Designing a minibinder against a bacterial response regulator

The target is a bacterial response regulator containing CheY-like receiver, AAA-type ATPase and DNA-binding domains, and the sequence shown may cover just one domain.

Target sequence: MTLVLYVDDDAMSLKLLEKTSLLLGYEVLICPSPKRSIALACEKQPNVIVVDMNMHEMDGVTLIRALRNQADTRHIPVLVLSATETAVGQPSSMAAGANGYLSKPVDFDELSQAIDRVLAMQK

Starting binder sequence: MSERIKELKEEIEFILDKLEKIAKERKNPRYERMLKKFREIFKDEDEEFLEAFKNYLEELLEKAQ

Modelled complex:
């Protein structure tokens, strides 16, 4: 069973992602705090982390860099969700160490496919 | 059940019907099965979640068309 960690400071977005991802057959962790998500990822070792790009406390690029700078989390695939168009937002996200980028609105099928893709790349 | 919640559920059902038709036309059974499961996640939710869920489904429908 795949464990997905969602990091997004919007409570309703987290609730929607959680409910839809449970229906897709994932185990789900949600975290509204990017700063706390680093420790949570170290502790729980999710198979993939899905990060919202635009968060109040810390933006997604900064979080990705922090995850890559920790020995316990640097290997975990990271997907970015962003309202910014892919051609504009993807380059900086990938440069920070993201493994994939999805522009909002994120179709549940696109999300599932992206998760499967980054997990397959790890093998 | 408030009149708004009843209205939102009817709107959600209508959007789900349209999305299921599109998924069937495109021969995407995984997507179709997921949409059927969606009918179950909103039954016991409050107005705030139903608004967000409806908006999400509307975005999916717009993207599909």
């Amino acid at each position: 069973m795949t464990l997905v960690l969602y990091v997004d400071d919007d409570a309703m977005s987290l609730k929607l992602l959680e409910k839809t991802s449970l229906l897709l057959g994932y185990e789900v962790l949600i975290c509204p705090s990017p700063k706390r998500s680093i420790a949570l990822a170290c502790e729980k070792q999710p198979n993939v982390i899905v990060v919202d790009m635009n968060m109040h406390e810390m933006d997604g690029v900064t979080l990705i860099r922090a995850l890559r700078n920790q020995a316990d989390t640097r290997h975990i695939p990271v997907l970015v969700l962003s309202a910014t168009e892919t051609a504009v937002g993807q380059p900086s996200s990938m440069a920070a160490g993201a493994n994939g980028y999805l522009s909002k609105p994120v179709d549940f099928d696109e999300l599932s496919q992206a998760i499967d893709r980054v997990l397959a790349m790890q093998k | 059940m408030s009149e708004r919640i009843k209205e939102l559920k009817e709107e959600i059902e209508f959007i789900l019907d349209k999305l299921e038709k599109i998924a069937k036309e495109r021969k995407n059974p995984r997507y179709e099965r997921m949409l059927k499961k969606f009918r179950e996640i909103f039954k016991d939710e409050d107005e705030e979640f139903l608004e967000a869920f409806k908006n999400y489904l509307e975005e999916l429908l717009e993207k599909a068309q």

All structures and outcomes here are computed predictions, and none has been measured in an experiment.

1. What does F38N do in the binder's second helix? The mutant scores far below the starting design, which remains the parent. Phe38 lies against the target's Thr20, Leu23 and Phe108, whereas Asn38 reaches only Phe108. Nearby, the binder's Met34 loses the target's Leu23 and its Leu35 loses Phe108. A small polar amide is probably a poor substitute for an aromatic ring on this largely hydrophobic patch.

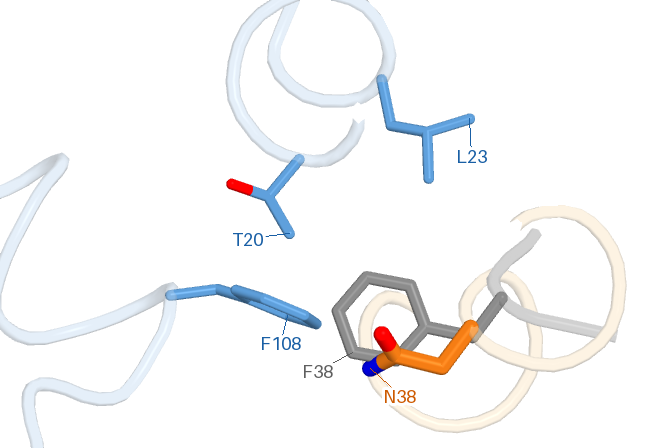
F38N beside the target's Thr20, Leu23 and Phe108, with the old side chain gray, the new one orange and target residues blue. Each close-up shows one of several predicted models, with close polar atoms joined by dashes; only those that persist from model to model count as bonds in the text.

2. How does K37L, one position earlier, compare? It is predicted to impair binding and is dropped. Leucine rests on the target's Leu23 just as lysine does, so the added hydrophobicity brings no new partner. Farther away, the binder's Tyr56 and Leu60 lose contact with the target's Phe108, but the local contacts offer no clear explanation.

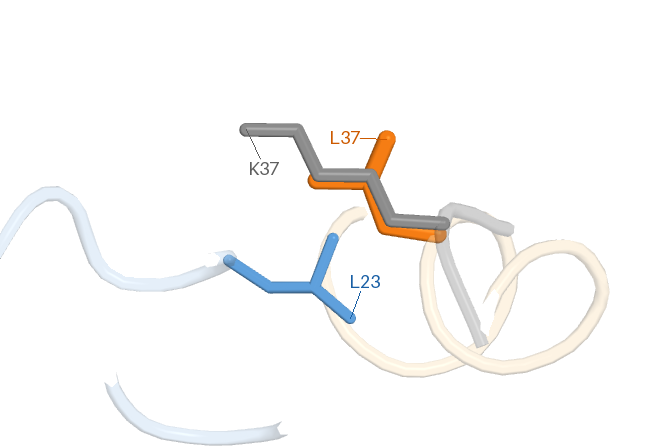
K37L with the target's Leu23.

3. What follows from F49W and A52V in the third helix? The pair is inferior by the score, and the parent stays. Phe49 covers the target's Met12, Lys15, Leu16 and Lys19; tryptophan keeps all but Met12, which Val52 touches as alanine does. The binder's Glu45 also loses its salt bridge to the target's Lys15. The larger indole may fit this site less well, though the mutations are not tested separately.

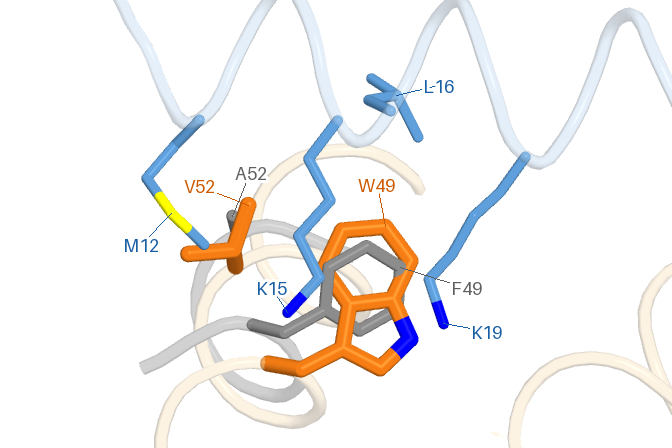
F49W and A52V with the target's Met12, Lys15, Leu16 and Lys19.

4. How does the binder respond to E48Y with L60K? It scores far below the parent, and both mutations are discarded. In the parent, Glu48 touches the target's Met12, and Leu60, farther along the third helix, sits on the target's Asp107 and Phe108. The mutant cannot be placed reliably on the target, so there are no new contacts to interpret or to assign to either mutation.

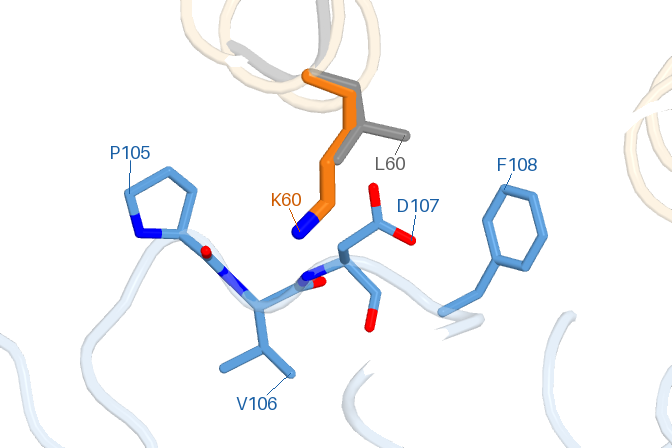
L60K, overlaid on the parent's pose, with the target's Pro105, Val106, Asp107 and Phe108.

5. What about N28P in a loop, with R30T in the second helix? The score is essentially unchanged, and the parent is retained. Asn28 only grazes the target's Asp109, while Arg30 forms a salt bridge with it and a hydrogen bond to Ser112. Neither replacement holds a lasting contact, but the binder's Lys27 now pairs with Asp109. Arg30 therefore seems dispensable, perhaps because another positive charge can stand in.

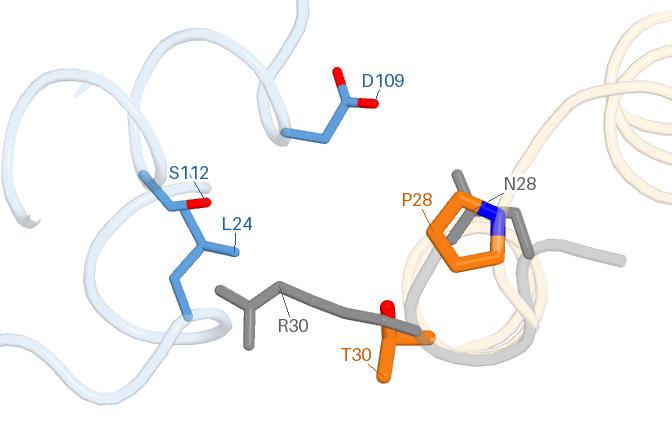
R30T and N28P with the target's Leu24, Asp109 and Ser112.

6. Where does F38T with K63Y lead? The modelled interface deteriorates sharply, so neither is kept. Thr38 loses the target's Thr20 and only brushes Leu23 and Phe108. In the third helix, Lys63 donates a hydrogen bond to the backbone of the target's Pro105 and forms a salt bridge with Glu110; uncharged Tyr63 merely skims Pro105. Both could contribute, although F38N suggests that losing the ring at 38 is costly enough alone.

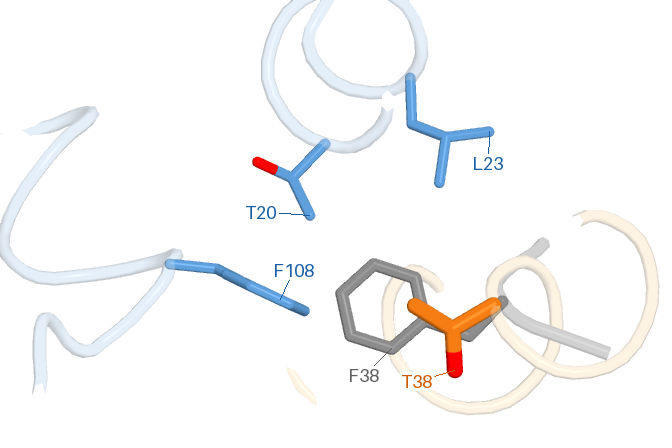
F38T with the target's Thr20, Leu23 and Phe108.

7. What is the effect of E59V and K63M in the third helix? Together they are predicted to impair binding, and the parent stands. Val59 keeps glutamate's contact with the target's Pro105. Methionine has roughly lysine's reach but lacks its charged amine, and the bonds to the Pro105 backbone and Glu110 disappear. The binder's Tyr31 also loses its hydrogen bond to the target's Asp107. The missing amine is a plausible cause, though valine may share responsibility.

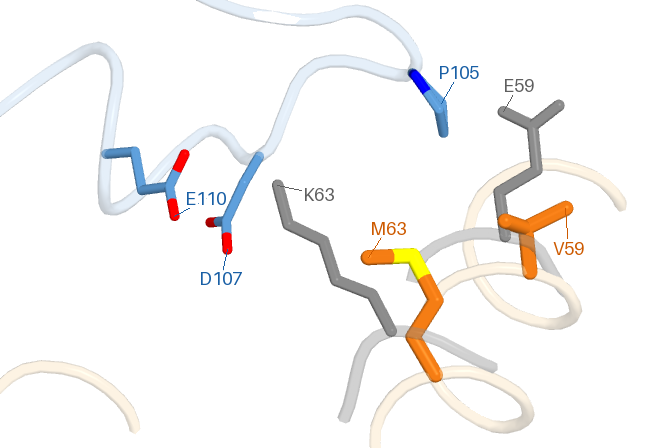
K63M and E59V with the target's Pro105, Asp107 and Glu110.

8. How do F38H and F53R fare together? This mutant is far inferior by the score and is set aside. His38 retains the target's Phe108 but loses Thr20 and Leu23, suggesting that a smaller, polar ring cannot replace phenylalanine. In the third helix, Phe53 contacts the target's Leu16, while Arg53 finds no stable partner. Both mutations remove hydrophobic contact, and their shares cannot be separated.

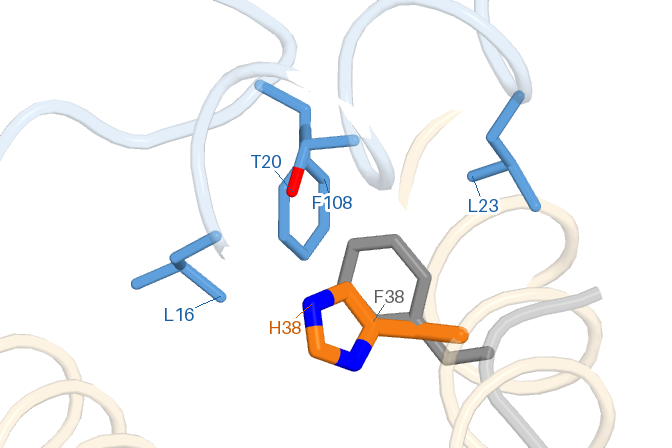
F38H with the target's Leu16, Thr20, Leu23 and Phe108.

9. What comes of I41V in the second helix and A52H in the third? The mutant scores above the parent and takes its place. Val41 preserves isoleucine's contacts with the target's Lys19 and Leu23. Ala52 reaches only the target's Met12, but histidine extends to Ser13 and Leu16 too. That wider coverage may explain the gain, though neither mutation is isolated. The binder's Tyr56 and Leu60 lose contact with the target's Phe108, evidently a tolerable loss.

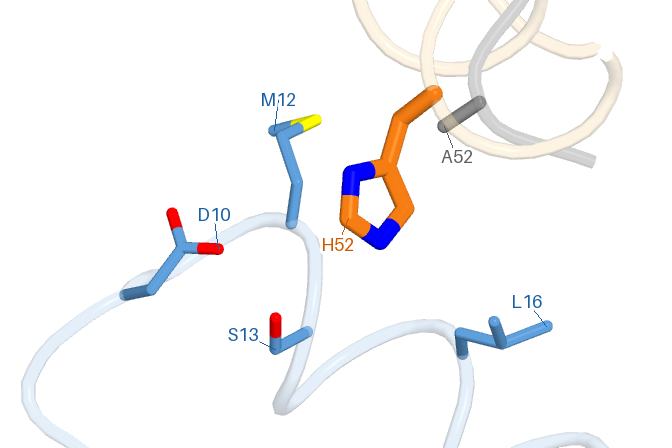
A52H with the target's Asp10, Met12, Ser13 and Leu16.

10. How does the new parent take Y31H with E48I? The modelled interface deteriorates, and neither mutation carries forward. Tyr31, in the second helix, spans the target's Asp107, Phe108 and Asp109. The shorter histidine gains a hydrogen bond to Asp109 but gives up Asp107. Ile48 touches the target's Met12 as glutamate does. Tyrosine's reach may matter more than the new bond, although the loss of charge at 48 could also count.

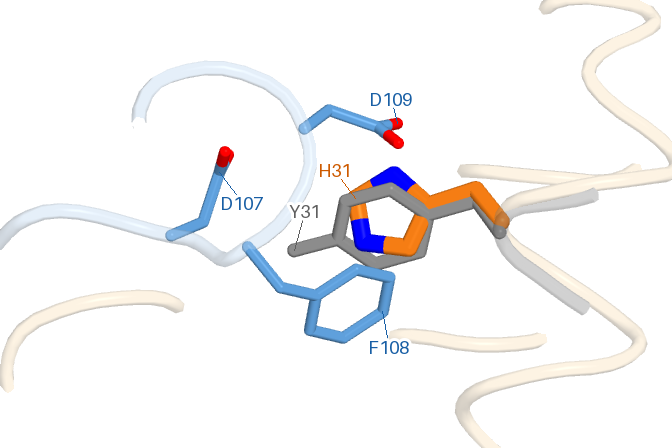
Y31H with the target's Asp107, Phe108 and Asp109.

11. What happens with the loop mutation E45H and the third-helix mutation Y56M? They are predicted to impair binding severely and are dropped. Glu45 forms salt bridges with the target's Lys15 and Lys19, whereas histidine simply rests against Lys19. Met56 keeps the target's Leu16 and adds Phe108, but has no hydroxyl to maintain tyrosine's hydrogen bond to the Val106 backbone. Polar anchors vanish at separate sites, which may together account for so large a fall.

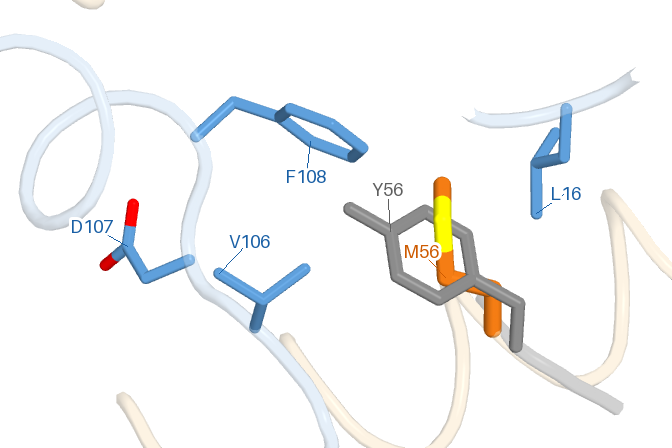
Y56M with the target's Leu16, Val106, Asp107 and Phe108.

12. What does Y31L do alone? It scores below the parent, so tyrosine stays. Leu31 makes no persistent contact with the target, leaving the Asp107, Phe108 and Asp109 stretch that Tyr31 covers. The binder's Leu35 also slips off Phe108. Taken with the histidine mutant, this suggests that hydrophobicity is not enough here and that a long ring with a polar tip better suits a phenylalanine flanked by aspartates.

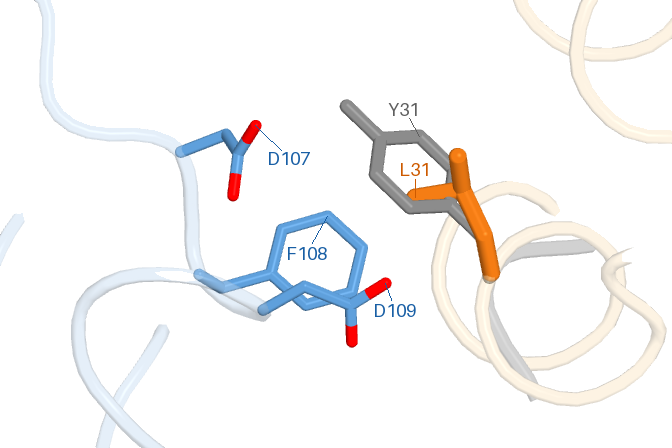
Y31L with the target's Asp107, Phe108 and Asp109.

13. How does L60K behave when paired with L35R in the second helix? The mutant is inferior by the score and is not retained. Lys60 turns leucine's contact with the target's Asp107 into a salt bridge, pairs with Asp109 and touches Phe108. However, Arg35 abandons Leu35's contact with Phe108, and the binder's Phe38 loses the target's Leu23 and Phe108. The new charge pairs apparently fail to offset the disturbed hydrophobic center.

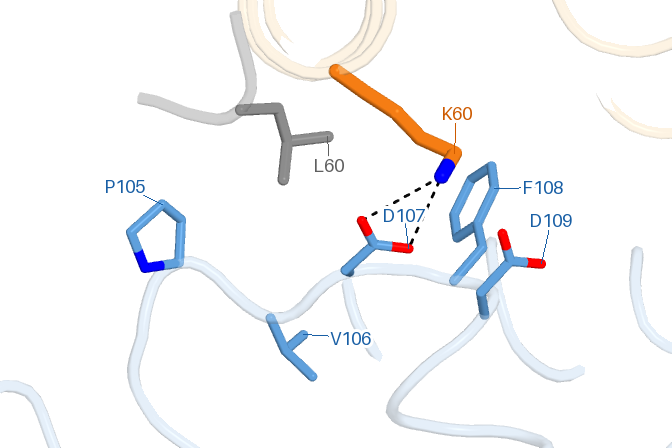
L60K with the target's Pro105, Val106, Asp107, Phe108 and Asp109.

14. What results from R30K with F49R? The score falls far below the parent's, and both are discarded. Arg30 by now only grazes the target's Leu24, Asp109 and Ser112, and lysine grazes just Ser112. Phe49 lies across the target's Met12, Lys15 and Leu16; arginine keeps only Met12 and puts a positive charge near Lys15, which loses its salt bridge to the binder's Glu45. Since an earlier mutant tolerates losing Arg30, repulsion and lost packing at 49 are the likelier causes.

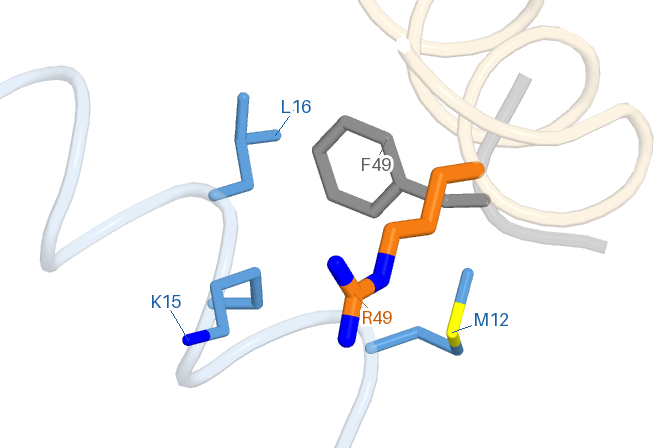
F49R with the target's Met12, Lys15 and Leu16.

15. What does Y56I do by itself? It is predicted to impair binding, leaving the parent in place. Isoleucine still meets the target's Leu16 but cannot hydrogen-bond to the Val106 backbone. The binder's Tyr31 and Leu35 also lose the target's Phe108, although Leu60 regains it. As with methionine, keeping Leu16 seems insufficient without tyrosine's ring and hydroxyl.

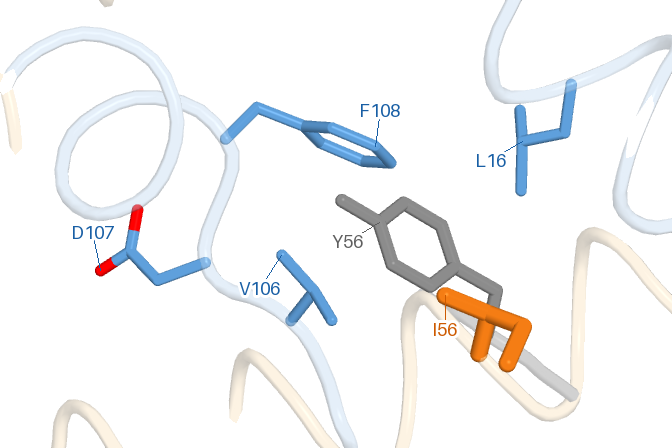
Y56I with the target's Leu16, Val106, Asp107 and Phe108.

16. How do H52F and E59A compare with the parent? The modelled interface improves, and this mutant becomes the parent. Phe52 meets the target's Met12, Ser13 and Leu16 as histidine does, and Ala59 still touches the target's Pro105. The binder's Tyr56 gains packing against Pro105 and Val106, while Tyr31 and Leu35 lose the target's Phe108. A less polar ring may suit Met12 and Leu16, or alanine may leave Tyr56 more room; the pair cannot tell us which.

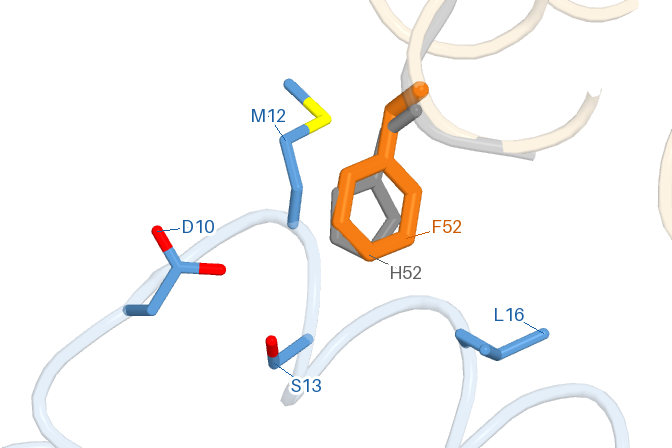
H52F with the target's Asp10, Met12, Ser13 and Leu16.

17. What is the effect of K27G in the loop before the second helix? The mutant is superior by the score and is carried forward. Neither Lys27 nor glycine holds a steady contact with the target, so the effect is presumably indirect. The binder's Tyr31, Val41 and Phe42 gain contacts with the target's Phe108, Leu23 and Leu16, respectively, while its Arg30 loses a hydrogen bond to Ser112 and its Glu40 leaves Leu23. Glycine's backbone freedom may let the helix settle differently.

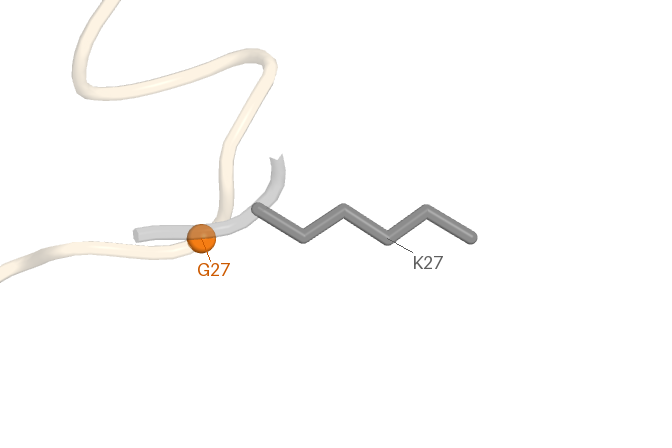
K27G, with no target residue close enough to draw.

This last mutant is the best design overall. It carries K27G, I41V, A52F and E59A, scores far above the starting design and has a confidently predicted interface.

Final binder sequence: MSERIKELKEEIEFILDKLEKIAKERGNPRYERMLKKFREVFKDEDEEFLEFFKNYLEALLEKAQ

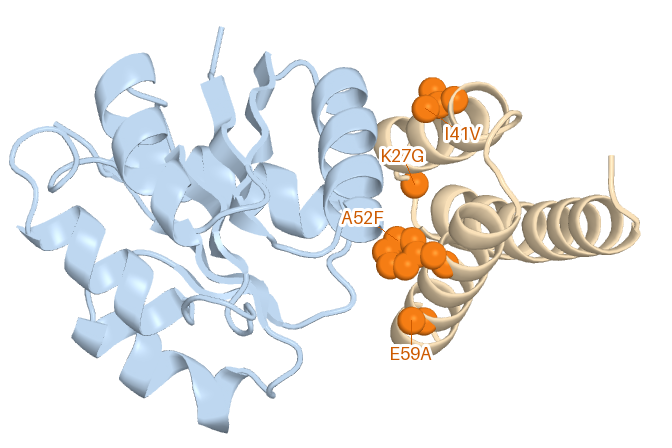
The final complex, with the target pale blue, the binder pale orange and side chains that differ from the start as orange spheres.

For this target, the predictions favor a hydrophobic center supplied by the binder's second and third helices. Phe38 covers the target's Thr20, Leu23 and Phe108, supported by the binder's Met34, Leu35 and Val41. The binder's Phe49, Phe53 and a ring at 52 cover the target's helix around Met12 and Leu16. Tyrosine is favored at binder positions 31 and 56, where it combines packing with hydrogen bonds to the target's Asp107 and Val106 backbone, respectively.

Around this center, the predictions favor complementary charges, with the binder's Glu45 facing the target's Lys15 and Lys19 and its Lys63 facing Glu110, though both are changed only in paired mutations. Glycine at 27 is preferred to lysine, and alanine suffices at 59. They argue against smaller polar residues at 38, aliphatic replacements for Tyr31 or Tyr56, a positive charge near the target's Lys15, and new salt bridges gained at the expense of packing on the target's Leu23 and Phe108.